A nanobody against an anti-sigma factor antagonist

The target was an anti-sigma factor antagonist from Streptosporangiaceae, a type of protein that helps regulate bacterial transcription. Its binding site consisted of helices and adjoining loops, where a hydrophobic patch lay beside several acidic side chains.

Target sequence: MTTPLEISVSEHKTVTVITLAGELDIATGDMVRSVVKELVGEGRTRVVIDASPLRFCDASGLEALLDSRAYILSVGGSLRLAGVHGVLALVLDVTGLRDLFVINKTPAESVTALSVTRQLSVV

Starting nanobody (VHH) sequence: EVQLVESGGGVVQPGRSLRLSCAASGFRISFYGMHWVRQAPGKGLEWIGNILSRRYIKYNPSLKSLVTISRDDSTNTLYLQMNSLRAEDTAIYYCARGHYTARSNRFRETLSSWGKGTLVTVSS

Predicted starting complex, target first:
Amino acid sequence: MTTPLEISVSEHKTVTVITLAGELDIATGDMVRSVVKELVGEGRTRVVIDASPLRFCDASGLEALLDSRAYILSVGGSLRLAGVHGVLALVLDVTGLRDLFVINKTPAESVTALSVTRQLSVV
Amino acid sequence: EVQLVESGGGVVQPGRSLRLSCAASGFRISFYGMHWVRQAPGKGLEWIGNILSRRYIKYNPSLKSLVTISRDDSTNTLYLQMNSLRAEDTAIYYCARGHYTARSNRFRETLSSWGKGTLVTVSS
């Protein structure tokens, strides 16, 4: 049974927010990887993943987030998670993998944090 | 394709040590809970312990002093070190990958990918 995931992408100046609504599993995790790969290819490497509307996550789904993190970091980008209060919080707590991510309560906080870092860059 | 292959089993004398290996392919072991489980002849499965990520390792309390679980992320290999082996440690030893799901406030884990096992026989 395929379970839908709606992936929304929005721009906030130099920061891109990816919102994950629905279920994150092996099939939809590949969708997330593809979206991240496309964003990086367009030079959009300051990324926030908003998981607040996520209703289901399994091991394959978490692996997709970890792969996306590794890819973004490998090109010198930055990844933050936001809306980690439901199924993703539970998975991260039990697996002990929370410390691999930089986490903010809300996507707005993540956007602000990544925007401040850009503002400190020297011209 | 997810695959787990145990090795290092064999016949050993009581009191000796043995290290088992589990070579994983098709996934990164650093992203999953990896488990060691054993089954003595004619008995049920006995959980030995797991390693989650980085330094989170948990053991069956009855075996904690006899075993050490470790992993090498660069070779994608899980290890079980067993010391001071006894005849009761004779068993088939399996490595397994935990598959976990979370919905609402419920977390579930099952051992869904298993190796074929490696036989350890402890006898004089």
């Amino acid at each position: 049974m395929t379970t839908p995931l709606e992936i929304s992408v929005s721009e906030h100046k130099t920061v891109t927010v990816i919102t994950l609504a629905g279920e994150l599993d092996i099939a939809t995790g590949d969708m997330v990887r593809s979206v991240v790969k496309e964003l990086v290819g367009e030079g959009r490497t300051r990324v926030v993943i908003d998981a607040s509307p996520l209703r289901f996550c399994d091991a394959s789904g978490l692996e997709a987030l970890l792969d996306s993190r590794a890819y973004i970091l490998s090109v010198g980008g930055s990844l933050r998670l936001a809306g980690v209060h439901g199924v993703l919080a539970l998975v991260l707590d039990v697996t002990g993998l929370r410390d691999l991510f930089v986490i903010n309560k809300t996507p707005a906080e993540s956007v602000t944090a990544l925007s401040v870092t850009r503002q400190l860059s020297v011209v | 394709e997810v695959q787990l292959v145990e090795s290092g089993g064999g016949v050993v004398q009581p009191g000796r040590s043995l290290r088992l290996s589990c070579a994983a392919s098709g996934f990164r072991i650093s992203f999953y809970g990896m488990h060691w489980v054993r089954q003595a002849p004619g008995k049920g499965l006995e959980w030995i312990g797991n390693i989650l990520s980085r330094r989170y390792i948990k053991y069956n309390p009855s075996l904690k002093s006899l075993v050490t679980i470790s992993r090498d992320d660069s070779t994608n290999t899980l290890y079980l070190q067993m010391n001071s082996l006894r005849a009761e440690d004779t068993a088939i030893y399996y490595c397994a990958r935990g598959h976990y799901t979370a919905r609402s406030n419920r977390f579930r884990e099952t051992l869904s990918s298993w190796g074929k096992g490696t036989l350890v026989t402890v006898s004089s």

All structures here were predicted, and every verdict on binding was computed from them rather than measured. Each mutant was made from the best sequence so far, called the working design, and compared with it. Substitutions always refer to the nanobody, whose binding loops are CDR1, CDR2 and CDR3.

1. Y32I replaced a CDR1 tyrosine with isoleucine. The starting design could not be placed reliably on the target, so the tyrosine had no known partners. The mutant scored below the start and was dropped. Its placement was also uncertain, leaving no contacts to explain the result.

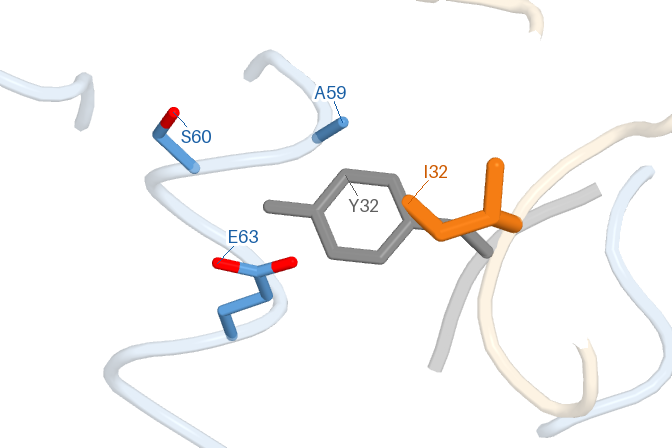
Y32I is shown near target A59, S60 and E63, with the old side chain in gray, the new one in orange and target residues in blue. In every panel, a dashed line is a polar contact in that particular model; only those that persist from model to model count as bonds in the text.

2. R28T and Y32F removed a positive charge and the tyrosine hydroxyl from CDR1, again at positions with no assignable contacts. The calculation disfavored the pair, so the start remained the working design. No dependable binding geometry emerged, and neither substitution could be blamed individually.

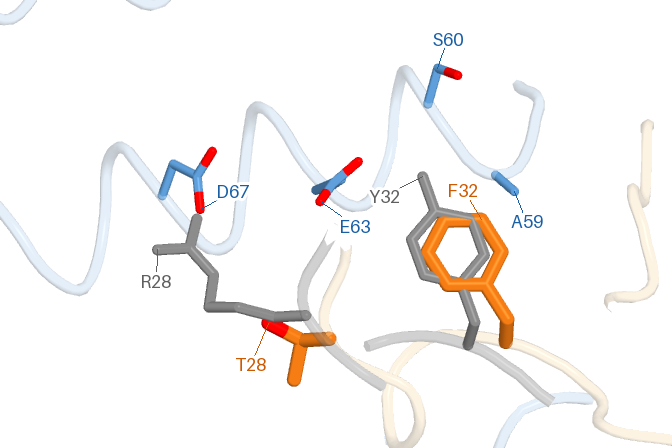
Y32F and R28T are shown with target A59, S60, E63 and D67.

3. S53V exchanged a small polar CDR2 residue, with no established partners, for valine. The modelled interaction got stronger, and V53 was carried forward. The nanobody now had a well-defined position, with V53 against target T95 and L97. Valine probably suited the threonine methyl group and leucine side chain better than a hydroxyl did.

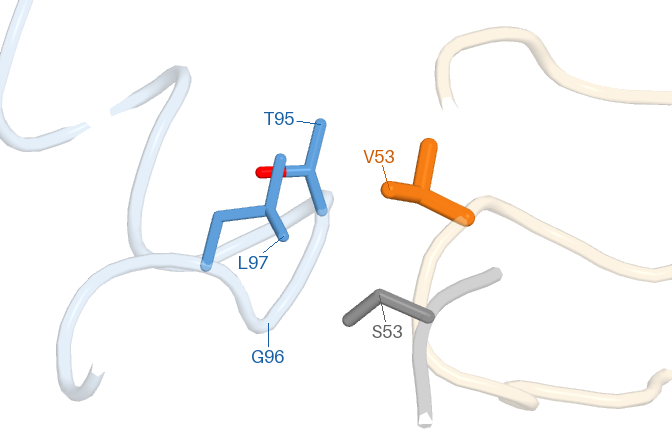
S53V is shown beside target T95, G96 and L97.

4. R54H altered the next CDR2 residue, which lay against target G96, L97 and L100 and shared a backbone-to-backbone hydrogen bond with T95. This substitution was expected to reduce affinity and was not kept. Histidine retained only the G96 contact, and nanobody R28 lost its salt bridge to target E63. Arginine's long, flexible side chain may have reached along a surface that the shorter ring could not cover.

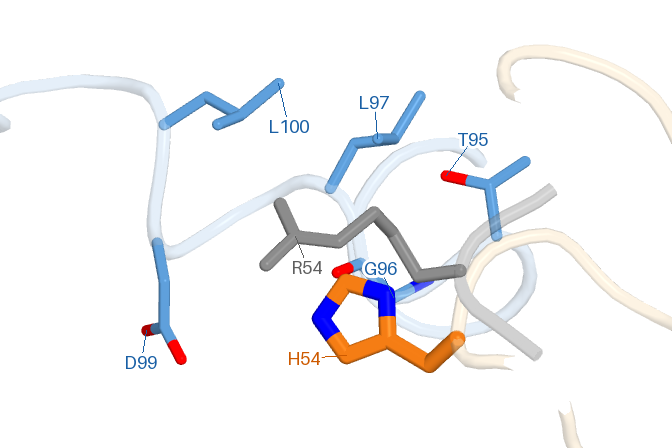
R54H is shown with target T95, G96, L97, D99 and L100.

5. L52F enlarged a CDR2 leucine that touched target V94. The mutant scored above the working design and replaced it. F52 met both V94 and T95, suggesting that the broad ring covered this patch more fully. Nanobody R55 gained contact with target T95 and a hydrogen bond to the D93 backbone. Meanwhile, nanobody R28 traded salt bridges to target E63 and D67 for a backbone hydrogen bond to E63, and nanobody A102 lost touch with target V87.

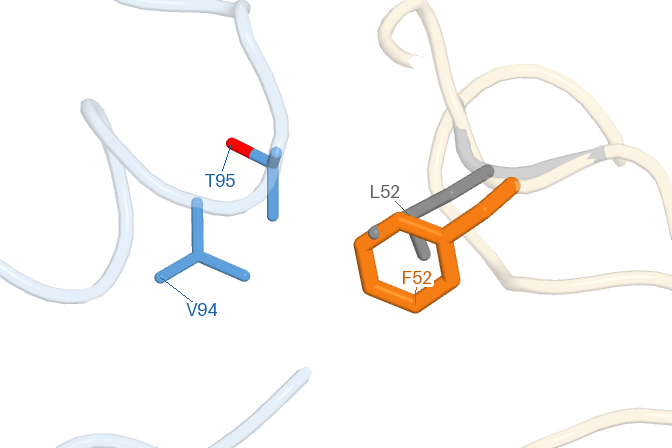
L52F is shown next to target V94 and T95.

6. R103L put leucine in place of a CDR3 arginine that formed a salt bridge with target E23 and rested on F56. The modelled interaction became far weaker, so arginine stayed. The mutant had no reliable placement. Leucine could offer nonpolar contact but no partner for the glutamate, so the lost charge and reach were likely responsible.

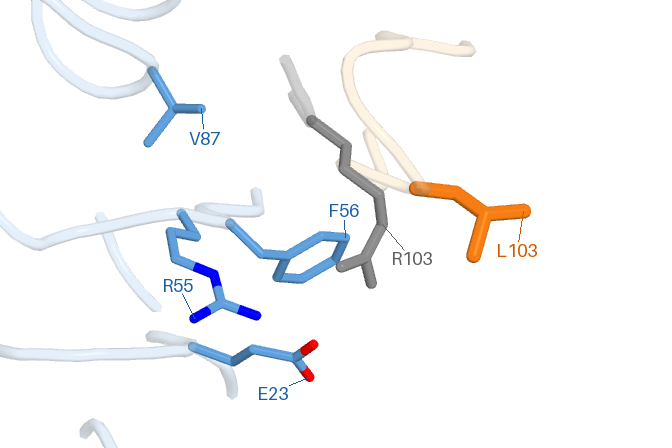
R103L is overlaid on the earlier design's pose, with target E23, R55, F56 and V87.

7. Y100H and R103G changed CDR3 together. Y100 had contacted target D58, A59, L62 and T95, with a main-chain hydrogen bond to A59, while R103 engaged target E23 and F56. The pair was strongly disfavored by the calculation and discarded. No trustworthy complex was predicted. Losing R103 might have been enough, given the previous mutant, so the effect of H100 remained unknown.

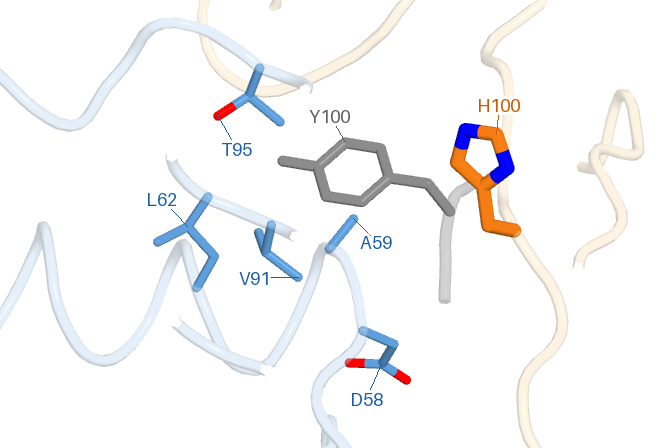
Y100H is overlaid on the earlier design's pose, with target D58, A59, L62, V91 and T95.

8. V53H and A102I introduced larger side chains into CDR2 and CDR3. V53 had sat against target T95 and L97, while A102 touched target L90 and hydrogen-bonded to C57, backbone to backbone. This mutant scored far below the working design and was set aside. Its position on the target was unresolved. Histidine may have been too polar, or isoleucine may have crowded the paired backbones, but these effects were not separated.

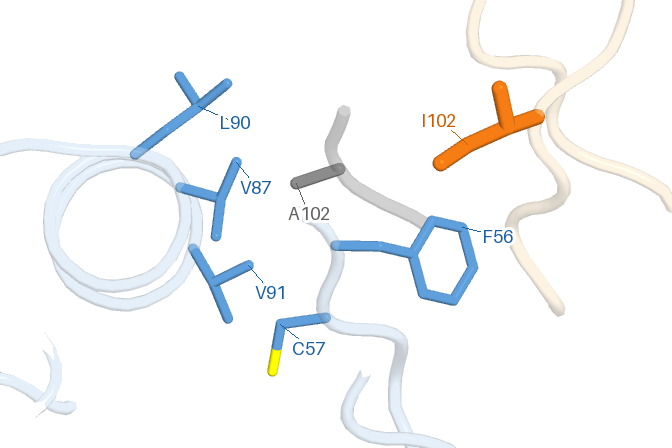
A102I is overlaid on the earlier design's pose, with target F56, C57, V87, L90 and V91.

9. F31W in CDR1 came with R55T in CDR2. F31 had leaned on target E63 and L66, while nanobody R55 touched target T95 and G96 and hydrogen-bonded to the D93 backbone. The combination was expected to enhance affinity, and both substitutions were kept. W31 held the same partners. T55 stayed against target T95 and bonded to the V94 backbone instead, while nanobody R28 lost its hydrogen bond to target E63. The larger ring, the shorter hydrogen-bond donor or both could have helped.

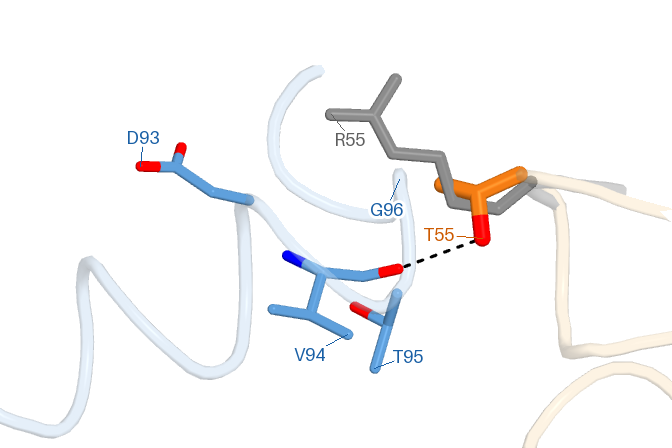
Nanobody R55T is shown with target D93, V94, T95 and G96.

10. W31I and Y100R replaced the tryptophan lying on target E63 and L66 and the tyrosine nestled among target D58, A59, L62 and T95. Predicted affinity fell sharply, and both aromatics were retained. The mutant could not be positioned with confidence. Lost ring surface, or a charge in partly nonpolar surroundings, were plausible causes, though neither substitution was tested alone.

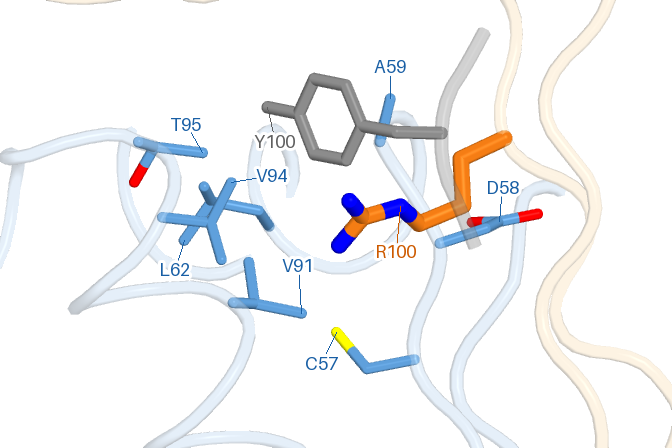
Y100R is overlaid on the earlier design's pose, with target residues including D58, A59, L62 and T95.

11. F107L shrank a CDR3 residue covering target L90, V91 and V94. The calculation strongly disfavored it, and F107 stayed. Leucine touched the same residues, but nanobody R54 lost its backbone bond to target T95 and its contacts with G96 and L97. Nanobody W31, Y100 and A102 picked up target L97, V91 and V87, respectively. The smaller side chain seemed to shift the interface at the expense of CDR2.

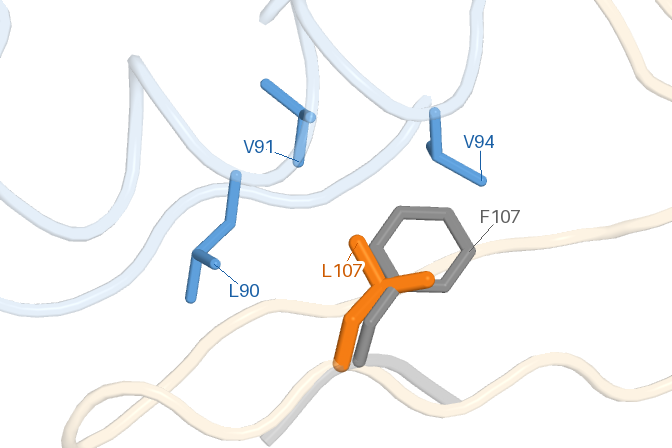
F107L is shown against target L90, V91 and V94.

12. T55R restored the CDR2 arginine, and T101S removed a methyl group in CDR3. T55 had touched target T95 and bonded to the V94 backbone, while T101 lay against target F56 and D58. The modelled interaction got much weaker, and neither change was kept. The mutant lacked a dependable placement. Since earlier designs had docked with arginine at 55, T101S was a reasonable suspect, but its role was not isolated.

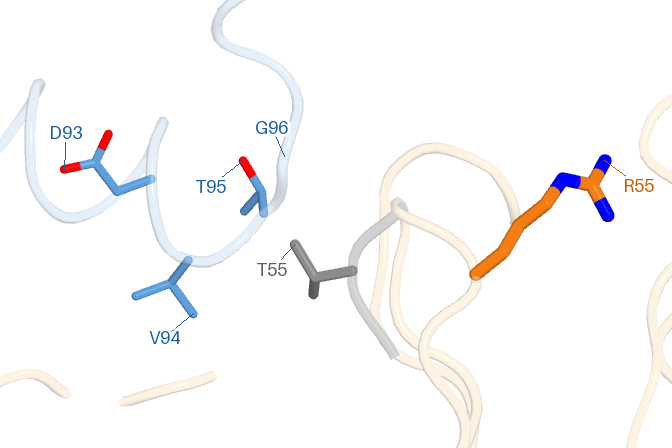
T55R is overlaid on the earlier design's pose, with target D93, V94, T95 and G96.

13. Y56N changed a CDR2 tyrosine that made no consistent contact with the target. The mutant scored below the working design and was dropped. Asparagine found no regular partner either, and neighboring T55 lost its hydrogen bond to the target V94 backbone. The tyrosine may have helped indirectly by supporting the loop's shape.

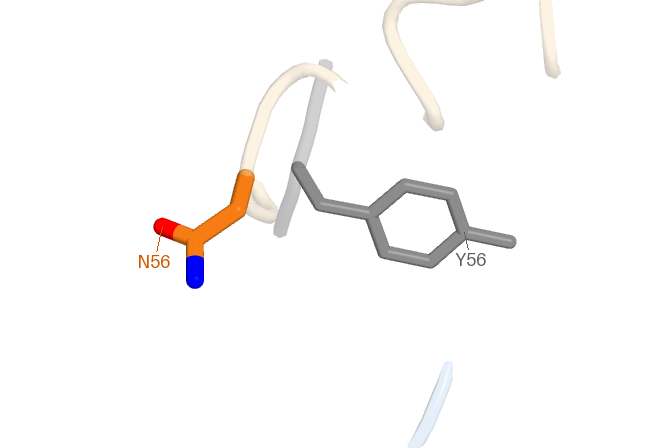
Y56N is shown with no target residue near enough to draw.

14. Y32R in CDR1 was paired with S104T in CDR3. Y32 had touched target A59 and hydrogen-bonded to E63, whereas S104 only grazed target R55, V87 and L90. The calculation favored this mutant, which became the working design. R32 kept the A59 contact, hydrogen-bonded to target S60 and formed a salt bridge with E63, while T104 merely brushed target R55 and V87. Nanobody Y100 exchanged target L62 for V91, and nanobody H99 and A102 lost target A59 and L90, respectively. Charge pairing was a plausible explanation, although T104 could have contributed.

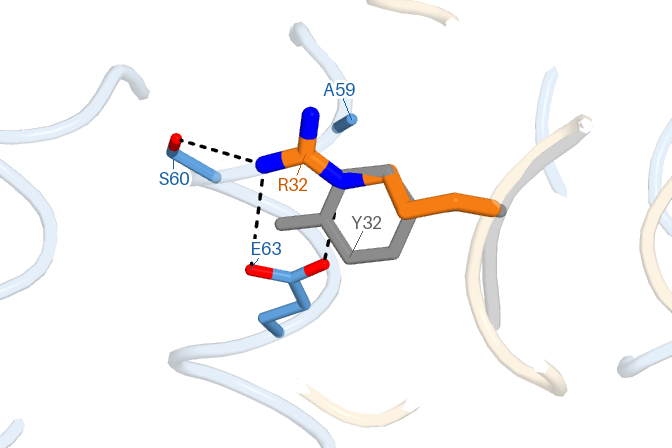
Y32R is shown with target A59, S60 and E63.

15. R32F replaced the arginine that engaged target A59, S60 and E63 with a nonpolar ring. It was expected to reduce affinity, so R32 remained. Phenylalanine lay against A59 and E63 without the hydrogen bond or salt bridge, and nanobody Y100 switched from target V91 back to L62. Together with the earlier mutants at 32, this suggested a preference for a side chain able to bond with the glutamate.

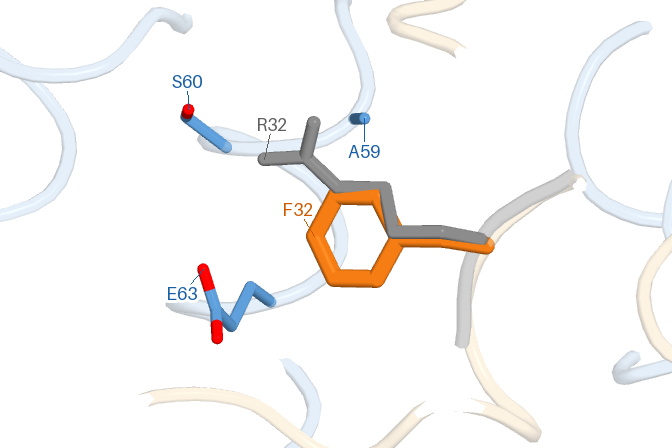
R32F is shown with target A59, S60 and E63.

The best design overall was mutant 14, carrying F31W, Y32R, L52F, S53V, R55T and S104T. It scored far above the start and had a confidently predicted interface.

Final sequence: EVQLVESGGGVVQPGRSLRLSCAASGFRISWRGMHWVRQAPGKGLEWIGNIFVRTYIKYNPSLKSLVTISRDDSTNTLYLQMNSLRAEDTAIYYCARGHYTARTNRFRETLSSWGKGTLVTVSS

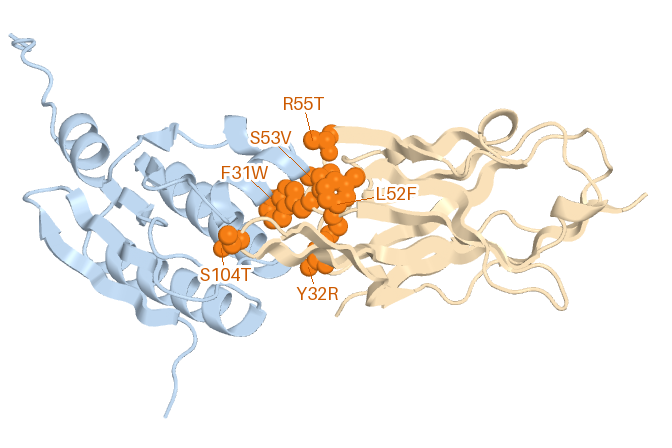
The final complex is shown with the target in pale blue, the nanobody in pale orange and side chains that differ from the start as orange spheres.

The predictions favored a binder that covered the target's L90 to L97 stretch with nonpolar side chains: phenylalanine at 107 on L90 and V94, phenylalanine at 52 on V94 and T95, and valine at 53 on T95 and L97. The best design also placed aromatic W31 on target E63 and L66, and Y100 among target D58, A59, V91 and T95. Around these, arginines at 32, 54 and 103 paired with target E63, D99 and E23, respectively.

Close backbone fit completed the modelled interface. Nanobody R54, Y100 and A102 made main-chain hydrogen bonds with target T95, A59 and C57, in that order. Nanobody T55 bonded to the target V94 backbone, H99 bonded to target D58, and T101 rested on target F56 and D58.

The calculations argued against replacing the salt-bridging arginines with uncharged residues, using leucine at 52 or 107, leaving serine at 53, or trading the tyrosine at 56 for asparagine. Changes at 100, 101 and 102 were disfavored too, though only in combination with other substitutions, so the case for preserving each of those was less direct.